Biochemist: The target is a bacterial SDR family NAD(P)-dependent oxidoreductase: MSWSSRTDAIPHLLAAALDSPRKVADLVNISSVAGRFAAATTAGYNATKFGVTAFTESLRQEFARRHLRVSVIEPGRVDTELFDHHEGEAEGFTAMFGQIQYLKPEDIADAVGYIVQNPRYVAVNEIVIRPTEQA

The starting design is a 65-residue minibinder: MKEELEVEILVEKLSEGVYEAVVRLSRPDFPVDVFKVARENEEEVRRRAVPFAEIFRERLERRRQ

Co-folded model of the target and the binder:
């Protein structure tokens, strides 16, 4: 896992925080519920998403006193091509949960909105969000 | 005076076959980068990020009225 891409954004966000009327900036990583729980046959995917969660927490601690808030969103199934959809995954999901309403990309965007709109002194570290019927 | 919301999509290679989409929000009152990792080629990651970035623009533009 490469660390350079997120660290390249940090100087930009720190400068933006200084220029912002609210004196705070946000870095939001989108992971998945796979970053909290491992399942058989998904080890590579789980390792990648667990890494995002750990990386996010490390950055959060490092930059908190410099007013860069670092958050992770861990969604369940989302109806969009941006999120990973592997062959057979949909079949296993349907077998386990049936046909359910997926999260929409709007639900993720709204979660980001909540994170960034909090006053400067409030940092939302983690949001876990699932379709209600996805146990 | 209103500040216009500008959204930029950045795509970076993290390692072989792993690309990351970043949706950068350029609005002074809440500067934010939103990161998402994908295991696809660069053009596909960029193309898949467009609908999300557009929805992000719509949902956040109206906040702080």
């Amino acid at each position: 896992m490469s660390w350079s891409s997120r660290t390249d954004a940090i100087p930009h966000l720190l400068a933006a925080a200084l220029d912002s009327p609210r004196k705070v900036a946000d870095l939001v990583n989108i992971s998945s519920v796979a970053g909290r729980f491992a399942a058989a046959t998904t080890a590579g995917y789980n390792a990648t998403k667990f890494g995002v969660t750990a990386f996010t927490e490390s950055l959060r601690q490092e930059f908190a006193r410099r007013h860069l808030r670092v958050s992770v969103i861990e969604p369940g199934r989302v109806d969009t091509e941006l999120f990973d959809h592997h062959e057979g995954e949909a079949e296993g999901f349907t077998a386990m949960f049936g046909q359910i309403q997926y999260l929409k990309p709007e639900d993720i965007a709204d979660a980001v909105g909540y994170i960034v709109q909090n006053p400067r002194y409030v940092a939302v570290n983690e949001i876990v969000i699932r379709p209600t019927e996805q146990a | 005076m209103k500040e216009e919301l500008e959204v930029e999509i950045l795509v970076e290679k993290l390692s072989e076959g792993v690309y990351e989409a970043v949706v950068r929000l350029s609005r002074p009152d809440f500067p934010v980068d939103v990161f998402k990792v994908a295991r696809e080629n660069e053009e596909e990651v960029r193309r898949r990020a467009v609908p999300f970035a557009e929805i992000f623009r719509e949902r956040l533009e109206r906040r702080r009225q």

Where does it sit?

Structural biologist: Its third strand pairs with the target strand at D26, V28 and I30, and its helix lies against the target helix around E106 to V112. Every structure and outcome here is a model prediction rather than an experimental result. Replacements are always in the binder, and each design is compared with the parent, the best so far.

Biochemist: Are R24L and F35E worth making? R24, on strand two, hydrogen-bonds to target H12. F35, on strand three, pairs with target V28 and I30 and touches S5, R6, A9, L27 and N29.

Structural biologist: Probably not; binding is predicted to fall sharply. No reliable bound arrangement emerges, and this pair alone cannot assign blame.

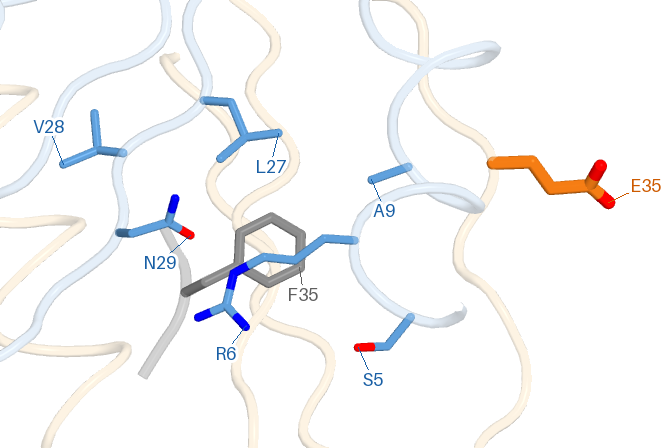
F35E laid onto the parent's pose (old side chain gray, new orange), with target S5, R6, A9 and L27 in blue. These views use one predicted model apiece and draw its polar contacts as dashes; a bond that most other predictions lack is treated as absent in the text.

Biochemist: Are L14S, P28D, D29Q and V32W likely to be harmful? L14 grazes target S2, loop residues P28 and D29 hydrogen-bond to target S20 and R22, and V32 meets target D26 and V116.

Structural biologist: Yes, likely very harmful, with no dependable placement. Tryptophan may be too bulky for the paired strand, though it isn't tested alone.

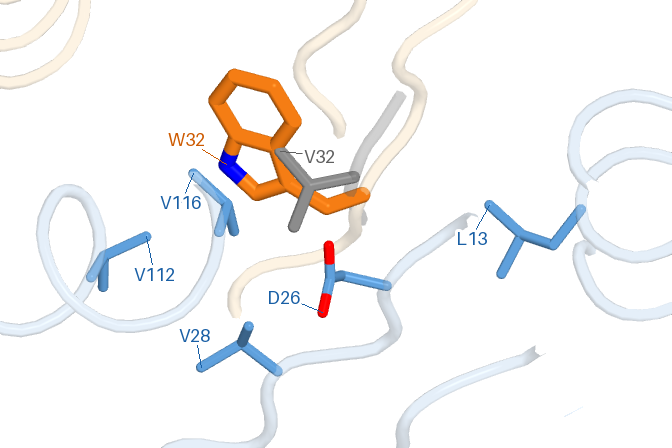
V32W with target D26, V28, V112 and V116.

Biochemist: Tell me if L14T, F30V, R39K and R48E compromise binding. The old residues reach target S2, V116, T48 and E81, respectively.

Structural biologist: Yes, predicted binding is compromised. T14 settles against target S2, but V30 hardly reaches V116, K39 loses the T48 hydrogen bond, and E48 approaches E81. Lost packing and repulsion between glutamates plausibly contribute.

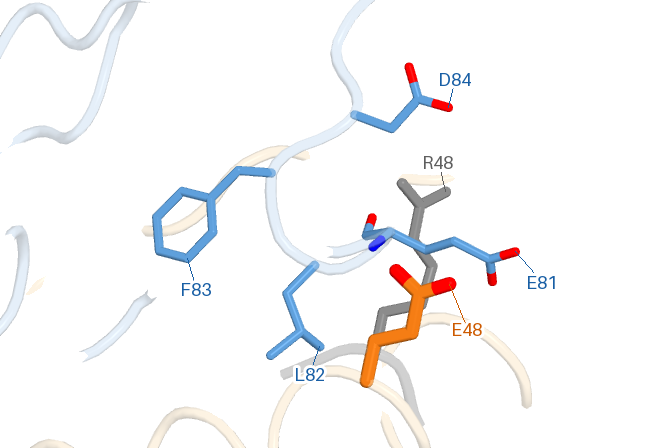
R48E with target E81 and L82.

Biochemist: What about F35E alone, replacing the ring against target A9, L27 and N29? Worth it?

Structural biologist: Probably not; a large loss is predicted, with no trustworthy complex. This replacement suffices, probably because it trades aromatic packing for a charge that is costly to bury.

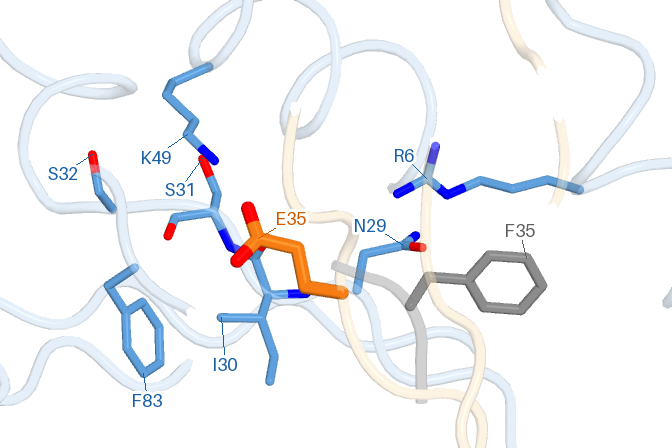
F35E laid onto the parent's pose, with target R6, N29 and I30.

Biochemist: Would F30H, K36Y, V37F and R48K do harm? F30 touches target V116, K36 meets I30, L82 and F83, V37 grazes T48, and R48 holds E81.

Structural biologist: Yes, they are likely harmful. H30 gains hydrogen bonds and F37 nestles against target W3 and V52, but Y36 keeps only I30 and binder R24 leaves H12. The losses apparently outweigh the gains.

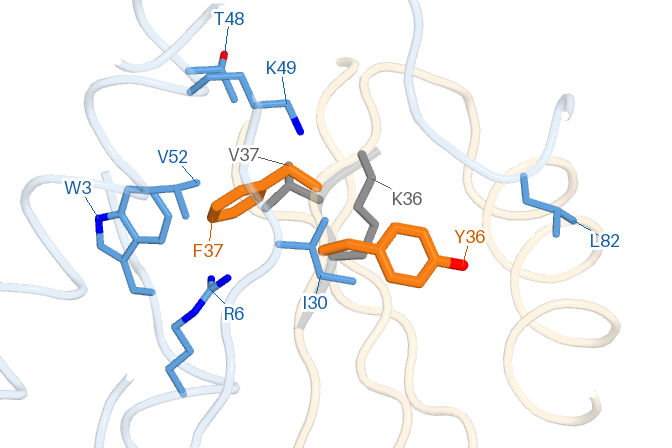
V37F and K36Y with target W3, I30, T48 and V52.

Biochemist: Does D33A compromise binding? D33 lies against target L13 and pairs with D26 and V28.

Structural biologist: Yes, modelled binding weakens. Alanine keeps those contacts, so the cause is unclear, although binder R24 loses its hydrogen bond to target H12.

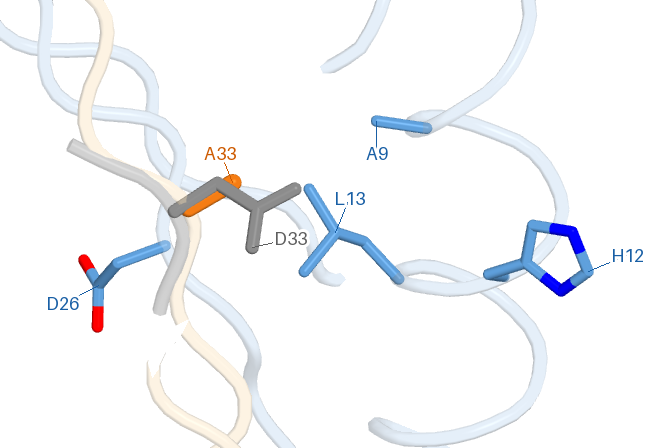
D33A with target H12, L13 and D26.

Biochemist: Is E20L worthwhile? E20, on strand two, hydrogen-bonds to target S5 and forms a salt bridge with R6.

Structural biologist: Probably, yes. A gain in binding is predicted. Leucine instead rests against target W3, and covering that ring may repay more than polar contacts that compete with water. This becomes the parent.

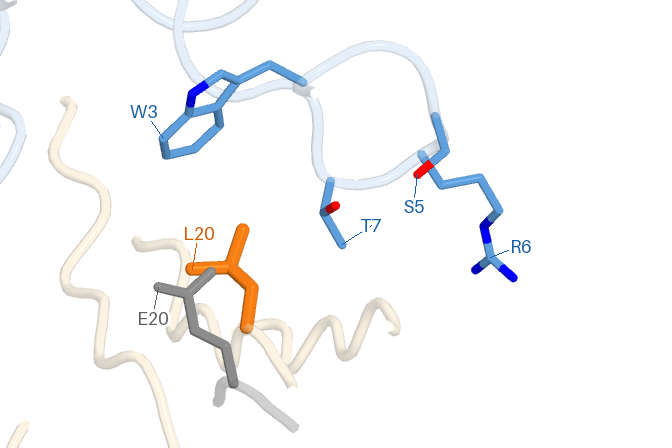
E20L with target W3, S5 and R6.

Biochemist: Are P28Y, D33R, V34Y and K36L likely to hurt? P28 bonds to target S20, D33 touches L13, V34 meets I30 and V112, and K36 meets I30 and F83.

Structural biologist: Yes, likely a great deal. The strand slips, with R33 pairing with target V28 and I30 instead of D26 and V28. The larger side chains may not fit the original register.

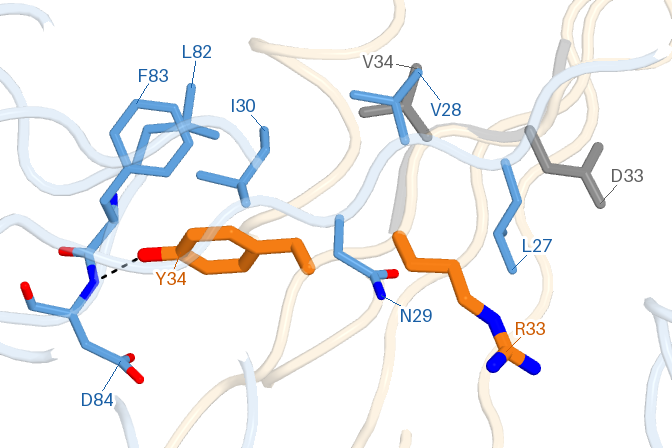
D33R and V34Y, the old binder laid onto the new pose, with target V28, I30 and F83.

Biochemist: Tell me if D33A compromises this parent, where D33 still touches target L13.

Structural biologist: Yes, predicted binding is severely compromised. Alanine retains that contact and the backbone pairing, so the contacts don't explain it.

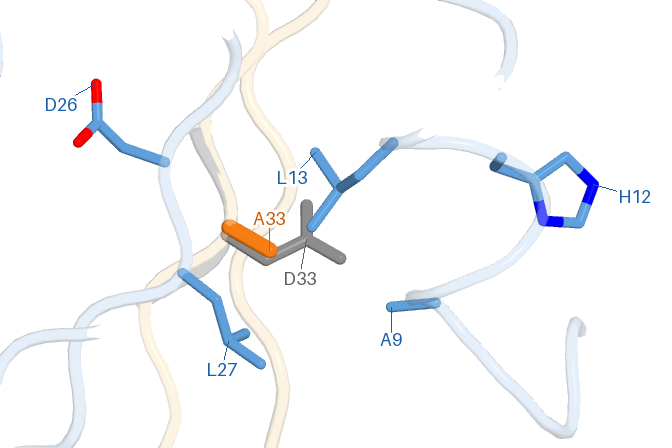
D33A with target A9, L13 and D26.

Biochemist: Are D33E, P51L, I55R and L60D worth trying? D33 meets target L13. Along the binder helix, P51 has no lasting contact, I55 touches target P105 and E106, and L60 skims G113 and V116.

Structural biologist: Probably not; binding is predicted to drop steeply, although E33 and L51 add packing and R55 forms a salt bridge with target E106. Aspartate at 60 might destabilize the helix, but nothing isolates it.

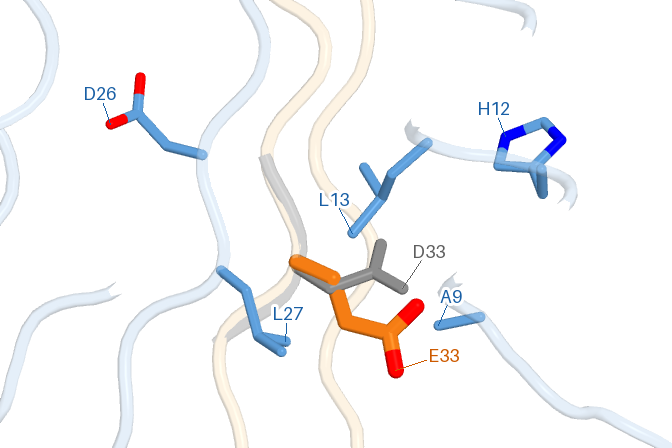
D33E with target L13, D26 and L27.

Biochemist: Are S26R, on strand two, and P51R, in the helix, likely to be harmful? Neither old residue consistently touches the target.

Structural biologist: No, likely beneficial, and both carry forward. R26 only brushes target H12 and R51 has no steady partner, but binder F52 gains target A109. The effect may be indirect, perhaps from relieving the helix of a proline.

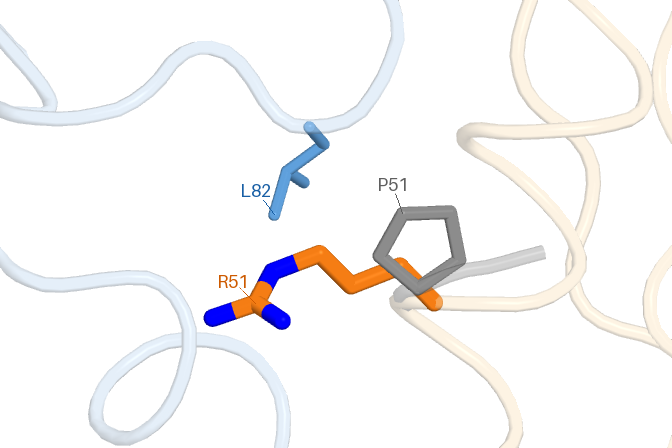
P51R with target L82.

Biochemist: Do R27S, P31V, D33A and A38Y compromise binding? R27 and A38 lack steady contacts, P31 touches target A16, S20 and A25, and D33 meets L13.

Structural biologist: They don't; they strengthen predicted binding, and all four enter the parent. V31 keeps target A16, and both it and A33 stay paired. Y38 lies against target L82 and hydrogen-bonds to its backbone. That added anchor may help, but credit is uncertain, especially as D33A alone fares poorly.

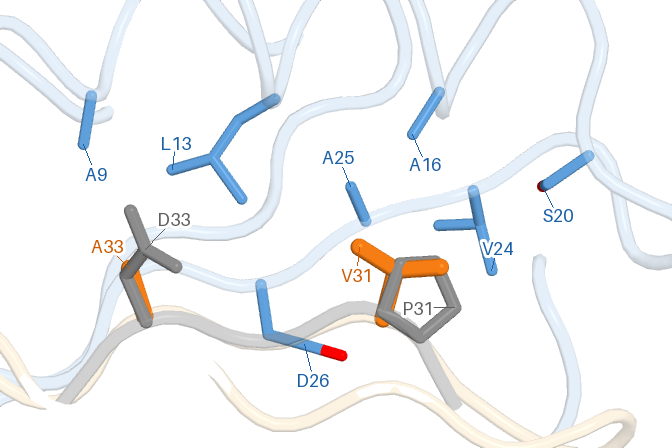
P31V and D33A with target L13, A16 and D26.

Biochemist: Consider R26S, V34M, K36R and R39Q. R26 grazes target A16, V34 touches I30 and V112, K36 touches I30 and F83, and R39 has no steady partner. Worth it?

Structural biologist: Probably not; binding is expected to fall. R36 gains a salt bridge to target D84 but sits near positive K49, and M34 loses I30. New polar contacts may not compensate for valine's fit.

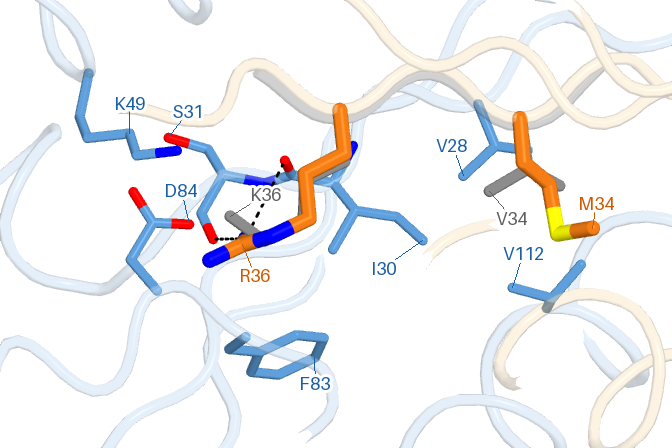
K36R and V34M with target I30, K49, D84 and V112.

Biochemist: Is R59K likely to be harmful? This helix arginine touches target E106 and forms a salt bridge with D110.

Structural biologist: No, likely neutral. Lysine preserves both interactions, suggesting that either positive side chain serves. The parent keeps arginine.

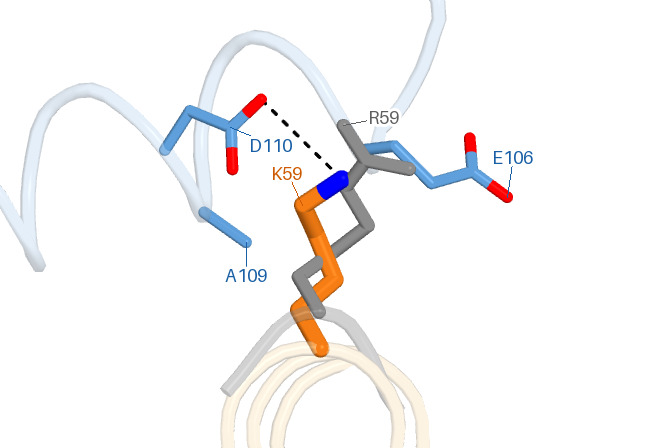
R59K with target E106, A109 and D110.

Biochemist: Tell me if R26Y, P28M, F30Y and F52W compromise binding. R26 skims target A16, P28 skims P21 and R22, F30 meets V116, and F52 sits among F83, I108 and A109.

Structural biologist: Yes, modelled binding suffers greatly. The binder shifts, W52 keeps only target F83, and binder V31 and V32 lose packing. Tryptophan may overfill its site, though the other replacements could contribute.

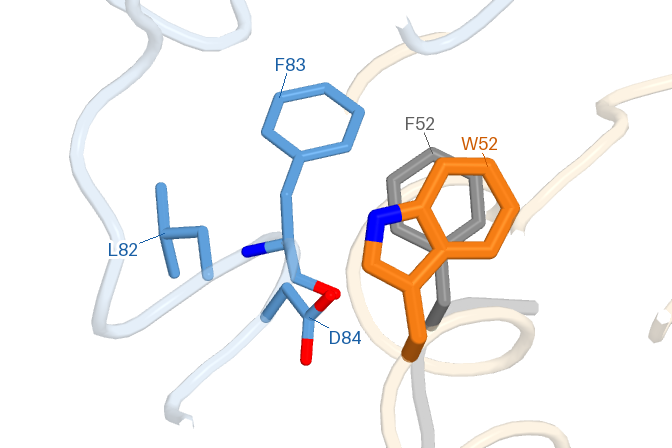
F52W, the old binder laid onto the new pose, with target L82, F83 and D84.

Biochemist: Are D29G and F52L worth it? D29's backbone bonds to target R22, and F52 touches F83, I108 and A109.

Structural biologist: Probably not; weaker binding is predicted. G29 keeps the bond, while L52 touches target L82 and F83 but loses I108 and A109. Leucine may lack the reach, or glycine may loosen the loop.

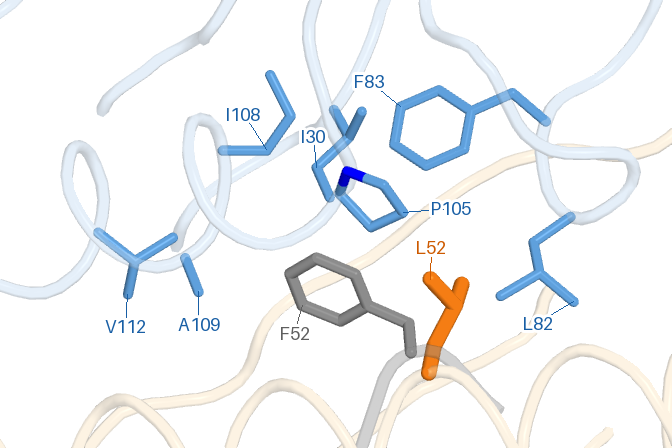
F52L with target L82, F83, I108 and A109.

Biochemist: Would D29G with F35E be harmful? D29 holds target R22, and F35 lies against A9, L27 and N29.

Structural biologist: Yes, likely very harmful. The binder moves, and E35 forms a salt bridge with target R6 while losing its strand pairing. Again, glutamate seems unable to occupy the ring's place.

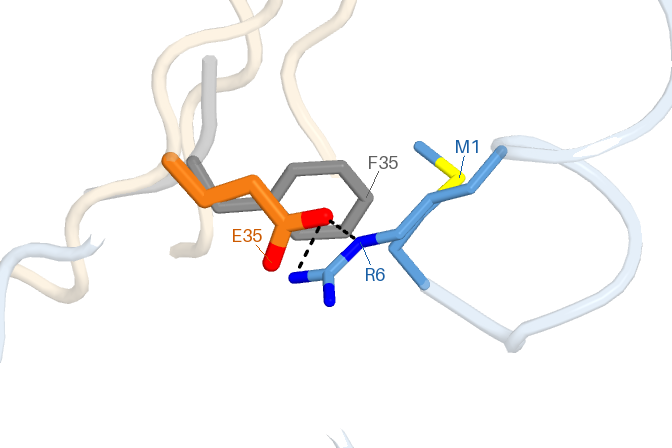
F35E, the old binder laid onto the new pose, with target M1 and R6.

Biochemist: Do L20E, V31P, F35P and F52L compromise binding? L20 now lacks steady contacts, V31 touches target A16, F35 pairs with V28 and I30, and F52 meets F83, I108 and A109.

Structural biologist: Yes, severely, by the prediction. The binder shifts, with P35 touching only target L27 and L52 only L82. Proline lacks both the aromatic ring and a backbone NH, which probably disrupts pairing here.

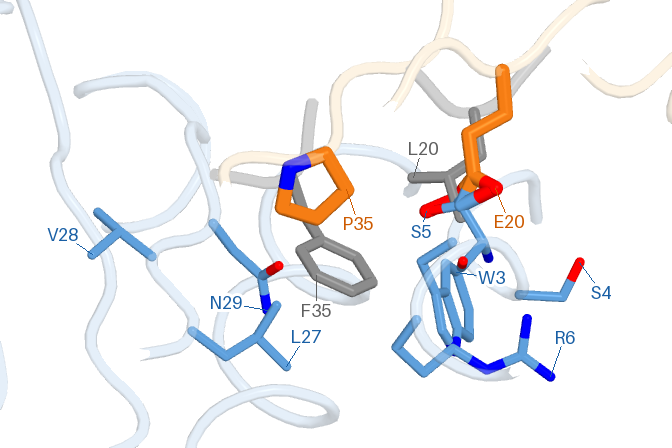
F35P and L20E, the old binder laid onto the new pose, with target S5, L27 and V28.

Biochemist: Which design is best overall?

Structural biologist: The one carrying E20L, S26R, R27S, P31V, D33A, A38Y and P51R, predicted to bind far better than the start: MKEELEVEILVEKLSEGVYLAVVRLRSPDFVVAVFKVYRENEEEVRRRAVRFAEIFRERLERRRQ

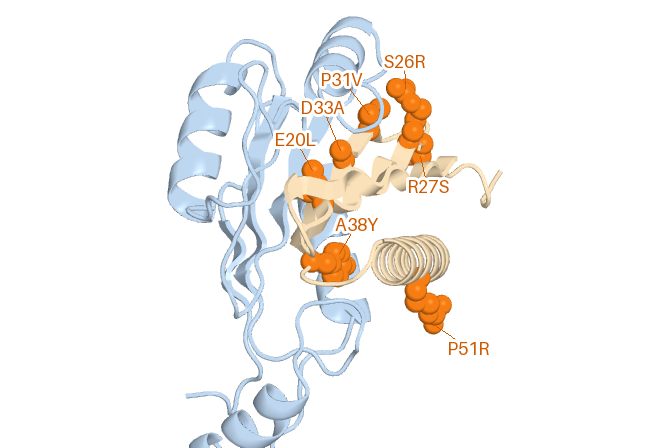
The final complex, target pale blue and binder pale orange, with side chains that differ from the start as orange spheres.

Biochemist: What does this target want from a binder?

Structural biologist: The predictions favor a strand whose positions 31, 33 and 35 pair with target D26, V28 and I30, with phenylalanine at 35 and compact valines at 32 and 34. Around these, binder F30 covers target V116, K36 lies along I30 and F83, and Y38 reaches L82. Leucine is preferred to glutamate at binder position 20, although its target contact doesn't persist.

On the binder helix, they favor F52 against target F83, I108 and A109, nonpolar I55 and F56 alongside, and a positive residue at 59 facing target D110. They disfavor glutamate at binder position 35 and, judging from combined replacements, proline there, bulky residues at 32 to 34, an acid at 48, and leucine or tryptophan at 52. Alanine at 33 fares well only alongside other replacements. Extra salt bridges bring no predicted gain in designs that lose the underlying packing or strand pairing.